User: An arginine borders a long strip of leucines, valines and isoleucines on my target, protein GrpE from an unclassified Streptomyces.

The target sequence: MDGARTPATGEVERLLRERTADLQRVQAEYDNYRKRVRRDRMAVREIAVANVLTALLPVVDAVDRACEHEPLTPGLQDIADILRTRLGSLGLEAFGAEGEPFDPARHEALLHHAAPDAGQAVCAEILRPGYRIGDRLLRPAHVAVSGPP

The starting minibinder: MSDEEREKLRRLQERFERGRRIARRLAEVLEDMEDALERARRGDSSASRDFSRALEEAFKFVEDQYENQEELFDAFDDLFEAELRERRRRRRR

Computed backbone of the complex, before any changes:
């Protein structure tokens, strides 16, 4: 006979059910967090690659400057080829060409020259190339803009 | 703390320590690339090989960091589940 049921026994059973529900709620919340993090892991990897590429851009600039202003040693030419091939295989693309329409999403104007007869602002000079990988902008091009006052 | 929880905690601590070693090594690799470039400008015939190795190590560290983050999340999940099992055992006593 289970007739020894008392108010204290019923209260303990209620508290146990309440604690069990609390644990299940915390576990469900943690499971949802875990699923969200795993879903985002590919995005984290893409961001990490982009960050390494961004950190490499000063090295890319230094190689470009050396190749432009110095005799090419065999080692310097090899390094330039290594960078072009390896970073190009990742989809790294330089942009910014003279005569392009100015686009503030991709260009940063450091100089502005008035051209009252121009119909639109254009990139008159490329001071530093911009870089992107796919649709991700790594840095804007620095340009001198020529266009309406 | 149970033996299971202690083992899971040790695994988690190992993944954190590995993450710190990876980050420190990456900074060294970027310095190696800059040094190799300067040597190449001076005509050092081994510089391009060293540059190439450092460049590949930079991207390998991205993959190592991604893999370590995956294992870190798994280790944390394991520890969380072990804690839940331990709390259920204590309630039954």
């Amino acid at each position: 006979m289970d007739g020894a049921r008392t108010p204290a026994t019923g209260e303990v059973e209620r508290l146990l059910r309440e604690r069990t529900a609390d644990l299940q709620r915390v576990q469900a919340e943690y499971d949802n967090y875990r699923k969200r993090v795993r879903r985002d892991r590919m995005a984290v990897r893409e961001i990490a690659v982009a960050n390494v590429l961004t950190a490499l851009l000063p090295v890319v600039d230094a190689v470009d400057r050396a190749c432009e202003h110095e005799p090419l040693t065999p080692g310097l030419q090899d390094i330039a080829d290594i960078l072009r091939t390896r970073l190009g295989s990742l989809g790294l693309e330089a942009f910014g060409a003279e005569g392009e329409p100015f686009d503030p999403a991709r260009h940063e104007a450091l100089l502005h020259h008035a051209a009252p007869d121009a119909g639109q602002a254009v990139c008159a000079e490329i001071l530093r190339p911009g870089y992107r990988i796919g649709d991700r902008l790594l840095r804007p091009a620095h340009v001198a803009v020529s266009g309406p006052p | 703390m149970s033996d299971e929880e202690r083992e899971k905690l040790r695994r988690l601590q190992e993944r954190f320590e590995r993450g710190r070693r990876i980050a420190r090594r990456l900074a060294e690799v970027l310095e190696d690339m800059e040094d190799a470039l300067e040597r190449a400008r001076r005509g050092d015939s081994s510089a391009s090989r060293d540059f190439s190795r450092a460049l590949e190590e930079a991207f390998k560290f991205v993959e190592d960091q991604y893999e370590n983050q995956e294992e870190l999340f798994d280790a944390f999940d394991d520890l969380f589940e072990a804690e839940l099992r331990e709390r259920r055992r204590r309630r039954r006593r």

How do they meet?

Reply: The binder lays two helices along that mostly helical strip, and the second also meets the arginine, target Arg86. All structures and binding changes here are computed, and none is confirmed by experiment. Each variant is compared with its parent, the best design so far.

User: Would Leu37→Arg with Glu63→Trp be a gain or a loss for binding?

Reply: A large predicted loss. Binder Leu37 rests against target Ala62, Val63 and Ile79; arginine loses Ile79 and brings charge into a nonpolar patch. Tryptophan still touches target Arg45 but cannot keep glutamate's salt bridge. Either change could be costly.

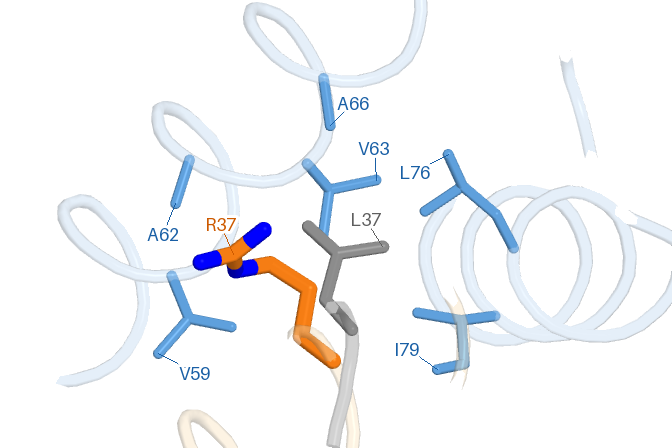
Leu37→Arg near target Ala62, Val63 and Ile79, with the old side chain gray, the new one orange and target residues blue. Throughout, dashed lines are the polar contacts of just the one model drawn; the text counts only contacts that most of the models share.

User: Is Leu55→Gln with Glu63→Asp beneficial, detrimental or neutral?

Reply: Neutral, as modelled, so the parent stays. Binder Leu55 touches target Leu56, Leu83 and Arg86, whereas glutamine meets Ile82 and hydrogen-bonds to Arg86. That may offset the lost packing and the loss of binder Glu56's salt bridge. Aspartate preserves the pairing with target Arg45.

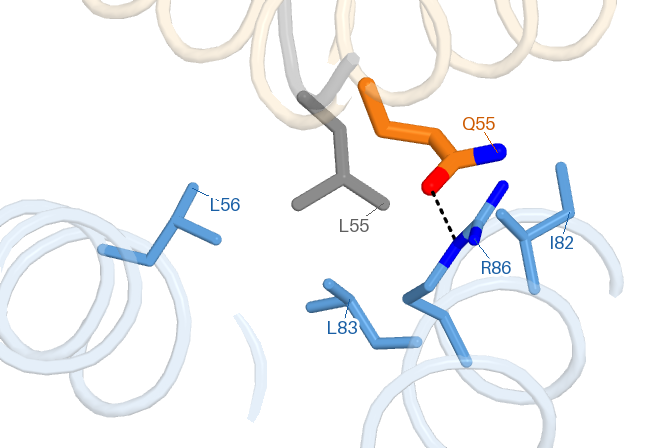
Leu55→Gln with target Leu56, Ile82, Leu83 and Arg86.

User: Does Ser48→His with Arg88→Thr do anything to binding?

Reply: Not really, it's predicted to be neutral. Histidine lies against target Asp78 just as serine does, and binder Arg88 only grazes target Gln27, so threonine has little to give up.

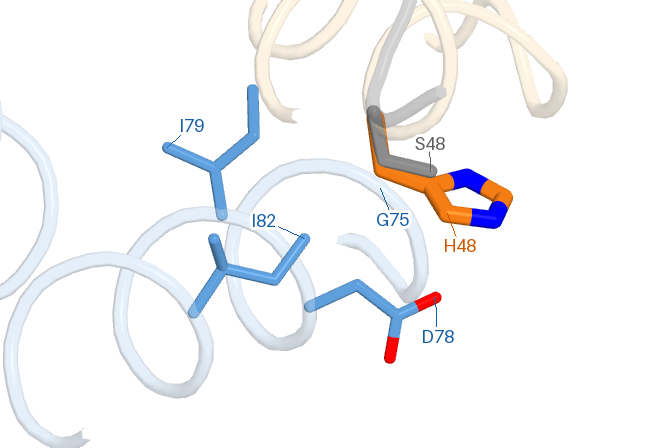
Ser48→His beside target Gly75, Asp78, Ile79 and Ile82.

User: Would Ser48→Asn with Leu55→Val hurt how the binder sticks?

Reply: Yes, it's predicted to hurt badly. Asparagine hydrogen-bonds to target Asp78, but valine trades target Leu56 and Leu83 for Ile82, and binder Glu63 loses its salt bridge. Perhaps valine gives up packing without glutamine's compensating hydrogen bond, though neither mutation is isolated.

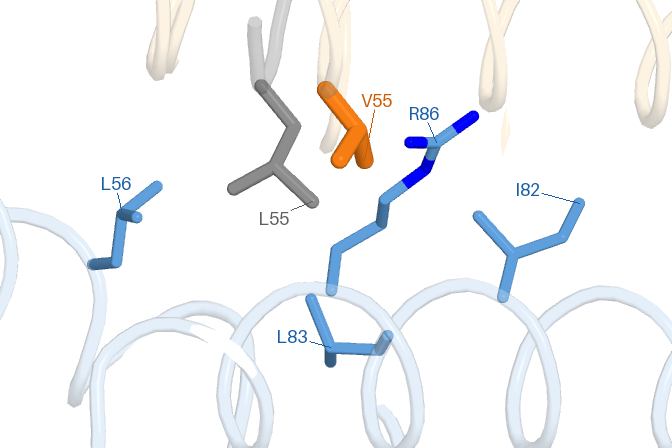
Leu55→Val among target Leu56, Ile82, Leu83 and Arg86.

User: Is Met33→Ile with Gln69→Glu a gain or a loss?

Reply: Neither, by prediction. Isoleucine keeps methionine's contact with target Leu56 and adds Val59, so another sizeable nonpolar side chain seems acceptable. Glutamate, like glutamine, only brushes target Val44.

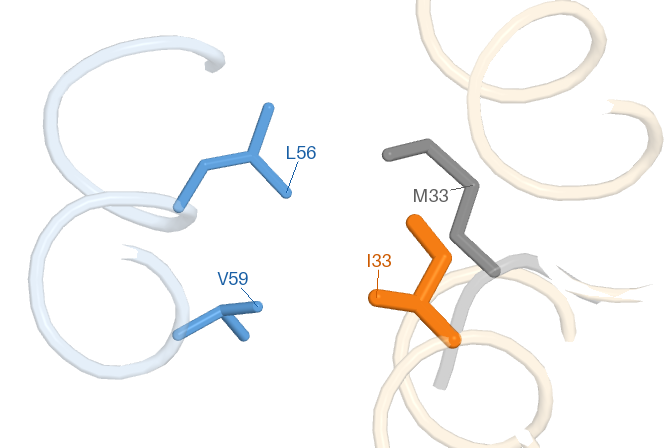
Met33→Ile next to target Leu56 and Val59.

User: Choose one label for Ala40→Gly with Phe59→Lys: beneficial, detrimental or neutral.

Reply: Detrimental, in the predictions. Binder Phe59 nestles among target Val52, Leu53, Leu56, Leu87 and Leu90. Lysine abandons that cluster and puts a positive charge near target Arg86, a plausible cause. Glycine retains the backbone hydrogen bond to target Thr73, but might also loosen the binder's helix.

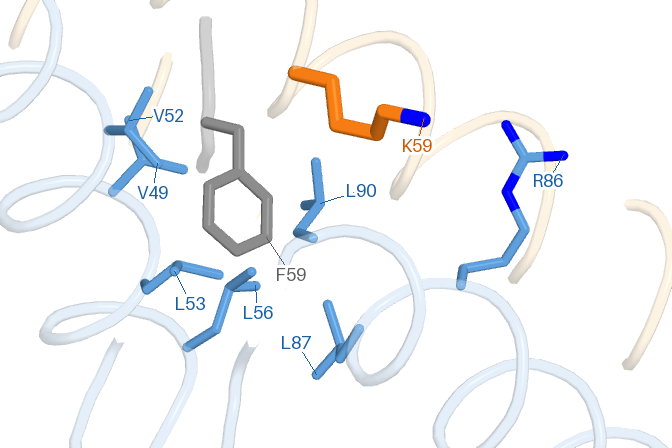
Phe59→Lys with target Val52, Leu56, Arg86, Leu87 and Leu90.

User: Does Phe51→Tyr with Glu56→Arg affect binding at all?

Reply: Yes, it's expected to weaken it greatly. In the parent, binder Phe51 contacts target Val59, Ile79 and Leu83, while binder Glu56 pairs with target Arg86. The variant cannot be placed reliably, so a buried hydroxyl and charge repulsion are only possible explanations.

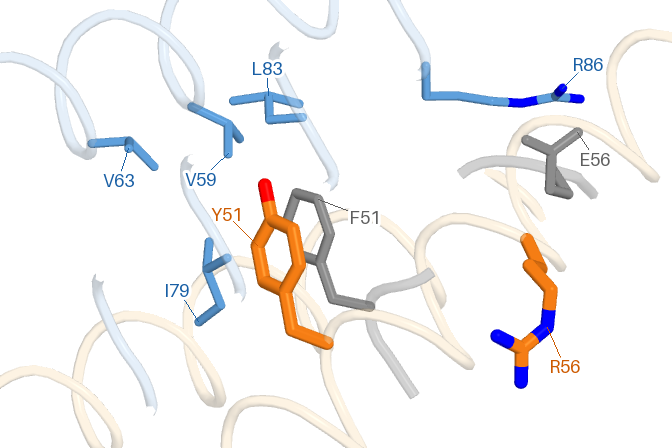
Phe51→Tyr and Glu56→Arg with target Val59, Ile79, Leu83 and Arg86.

User: Would Leu37→Phe with Glu56→Lys hurt?

Reply: No, no real effect is predicted. Phenylalanine keeps target Ala62 and Val63 and swaps Ile79 for Ala66, suggesting that staying nonpolar matters more here than reaching Ile79. Lysine makes no lasting contact, so the salt bridge to target Arg86 looks dispensable.

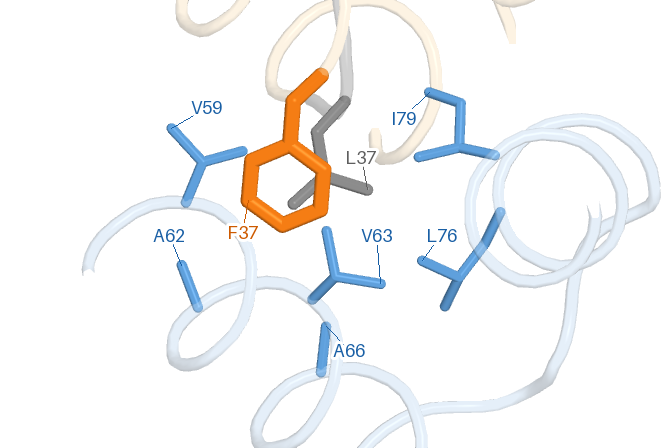
Leu37→Phe near target Ala62, Val63, Ala66 and Ile79.

User: Would Val62→Ile with Tyr66→His be a gain or a loss?

Reply: A predicted gain, and this variant becomes the parent. Isoleucine, one carbon larger, retains target Ala48 and Val52 and also reaches Val49. Histidine gives up tyrosine's hydrogen bond to target Arg41, stays against Arg45 and picks up Val44. A closer fit along this target helix may explain the gain, but the credit belongs to the pair.

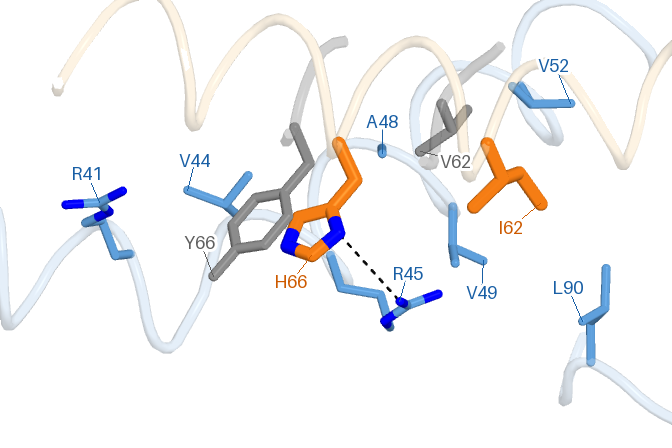
Val62→Ile and Tyr66→His with target Arg41, Val44, Arg45, Ala48, Val49 and Val52.

User: Which label fits Arg41→Tyr with Ala47→Tyr: beneficial, detrimental or neutral?

Reply: Strongly detrimental, as computed. Tyrosine cannot replace binder Arg41's salt bridge to target Glu70, and a ring replacing binder Ala47 might crowd target Ile79. With no trustworthy arrangement of the complex, both ideas remain conjecture.

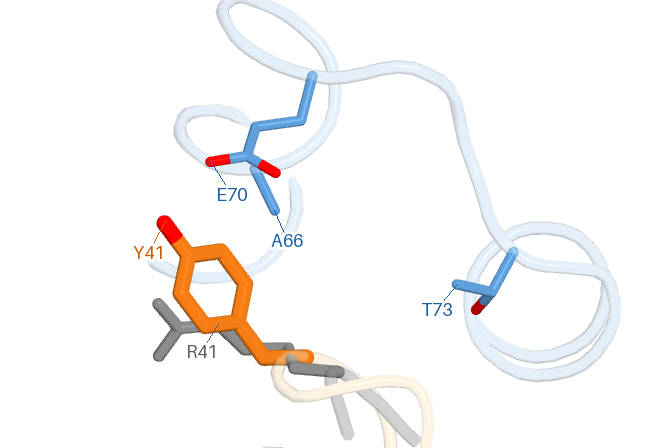
Arg41→Tyr beside target Ala66, Glu70 and Thr73.

User: Does Met33→Ala with Arg90→Asp change binding?

Reply: Yes, it weakens predicted binding. In this parent, binder Met33 covers target Leu56 and Val59, which alanine no longer holds. Binder position 90 has no stable target contact either way, so lost nonpolar packing is the likelier cause.

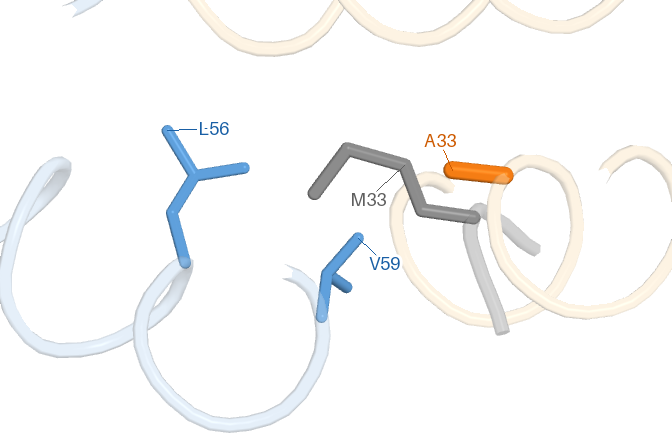
Met33→Ala with target Leu56 and Val59.

User: Would Leu30→Val with Gln69→Met hurt the binder's hold?

Reply: No, it's actually predicted to help, and both mutations join the parent. Glutamine touches only target Val44, while flexible, nonpolar methionine spans Val44, Ile47 and Ala48. Valine largely withdraws from target Ala55 and Leu56, but binder Leu26 now settles against target Val52 and Ala55. Either set of new contacts could contribute.

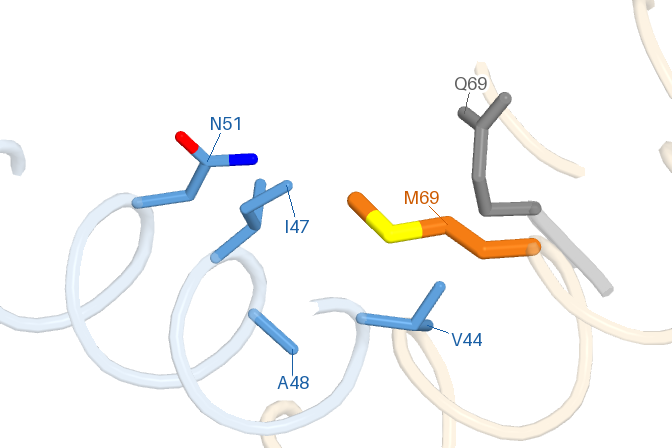
Gln69→Met near target Val44, Ile47, Ala48 and Asn51.

User: Gain or loss for Arg41→Lys with Phe51→Leu?

Reply: A large loss is expected. Lysine touches target Ala66 but, despite its charge, drops the bridge to Glu70. Leucine keeps target Ile79 and adds Ile82 while losing Val59 and Leu83. Both swaps preserve general chemistry, so reach and shape may matter at either position.

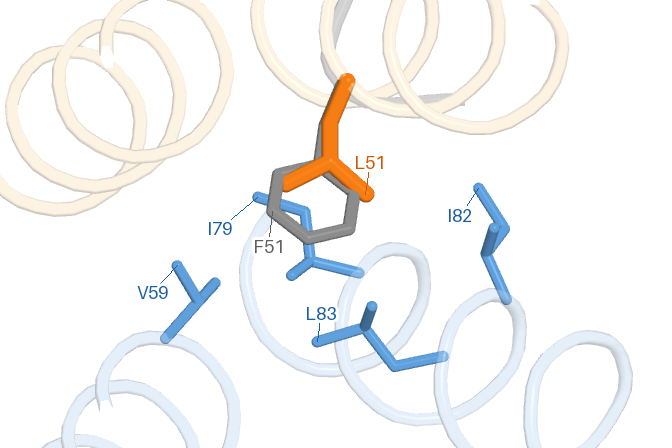
Phe51→Leu among target Val59, Ile79, Ile82 and Leu83.

User: Is Arg41→Asn with Phe51→Ile beneficial, detrimental or neutral?

Reply: Detrimental, by a wide predicted margin. Asparagine lacks the charge to pair with target Glu70, and isoleucine may be too compact to span Val59, Ile79 and Leu83. The binder's placement is too uncertain for contacts to confirm either idea.

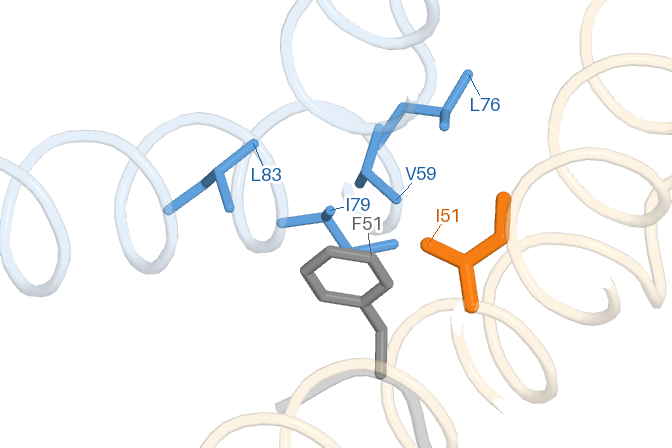
Phe51→Ile with target Val59, Leu76, Ile79 and Leu83.

User: Does Glu63→Ala with Gln65→Phe do anything to binding?

Reply: Not really, it's modelled as neutral. Alanine removes the salt bridge to target Arg45, while phenylalanine extends glutamine's contact with target Ala48 to Asn51 and Val52. The effects may cancel, or both may be small.

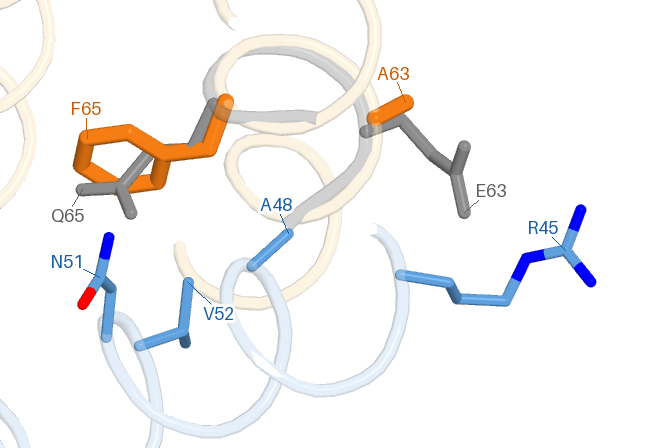
Gln65→Phe and Glu63→Ala beside target Arg45, Ala48, Asn51 and Val52.

User: Would Ser48→Ala with Arg91→Asp hurt binding?

Reply: No, the prediction shows little change. Alanine, like serine in this parent, only skims target Gly75, Asp78, Ile79 and Ile82. Aspartate comes just within reach of target Arg19 and Leu23, where arginine has no firm contact.

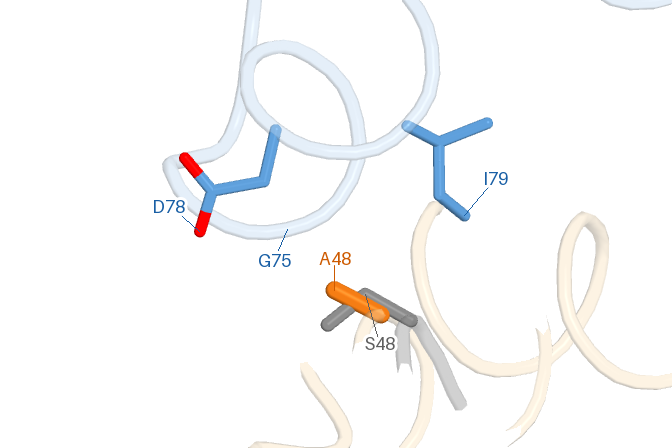
Ser48→Ala near target Gly75, Asp78 and Ile79.

User: Which design is best overall?

Reply: The one carrying Leu30→Val, Val62→Ile, Tyr66→His and Gln69→Met. It is predicted to bind far better than the start, with a confidently modelled interface.

Its sequence: MSDEEREKLRRLQERFERGRRIARRLAEVVEDMEDALERARRGDSSASRDFSRALEEAFKFIEDQHENMEELFDAFDDLFEAELRERRRRRRR

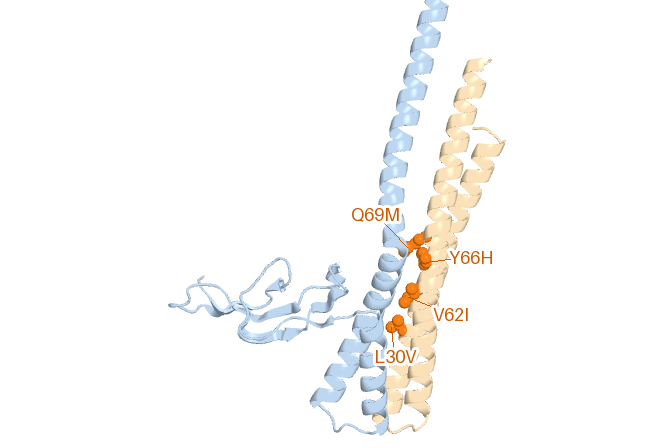
The whole final complex, with the target pale blue, the binder pale orange and side chains that differ from the start as orange spheres.

User: What does this target want from a binder?

Reply: The predictions favor broad nonpolar coverage of its helices. On the binder, that means Phe51 against target Val59, Ile79 and Leu83, Phe59 against target Leu87 and Leu90, methionine or isoleucine at position 33, and leucine or phenylalanine at 37. They also favor binder Ile62 with His66, and Met69 with Val30, pairs that add packing between target Val44 and Ala55.

At the edges, binder Arg41 facing target Glu70 seems worth keeping, although neither it nor Phe51 is ever changed alone. The salt bridges from binder Glu56 and Glu63 look negotiable, position 48 accepts serine, histidine or alanine, and 55 accepts leucine or glutamine.

With the caution that all mutations come in pairs, the predictions argue against positive charge at binder positions 37 and 59, alanine at 33, valine at 55, and even conservative replacements for Phe51 or Arg41.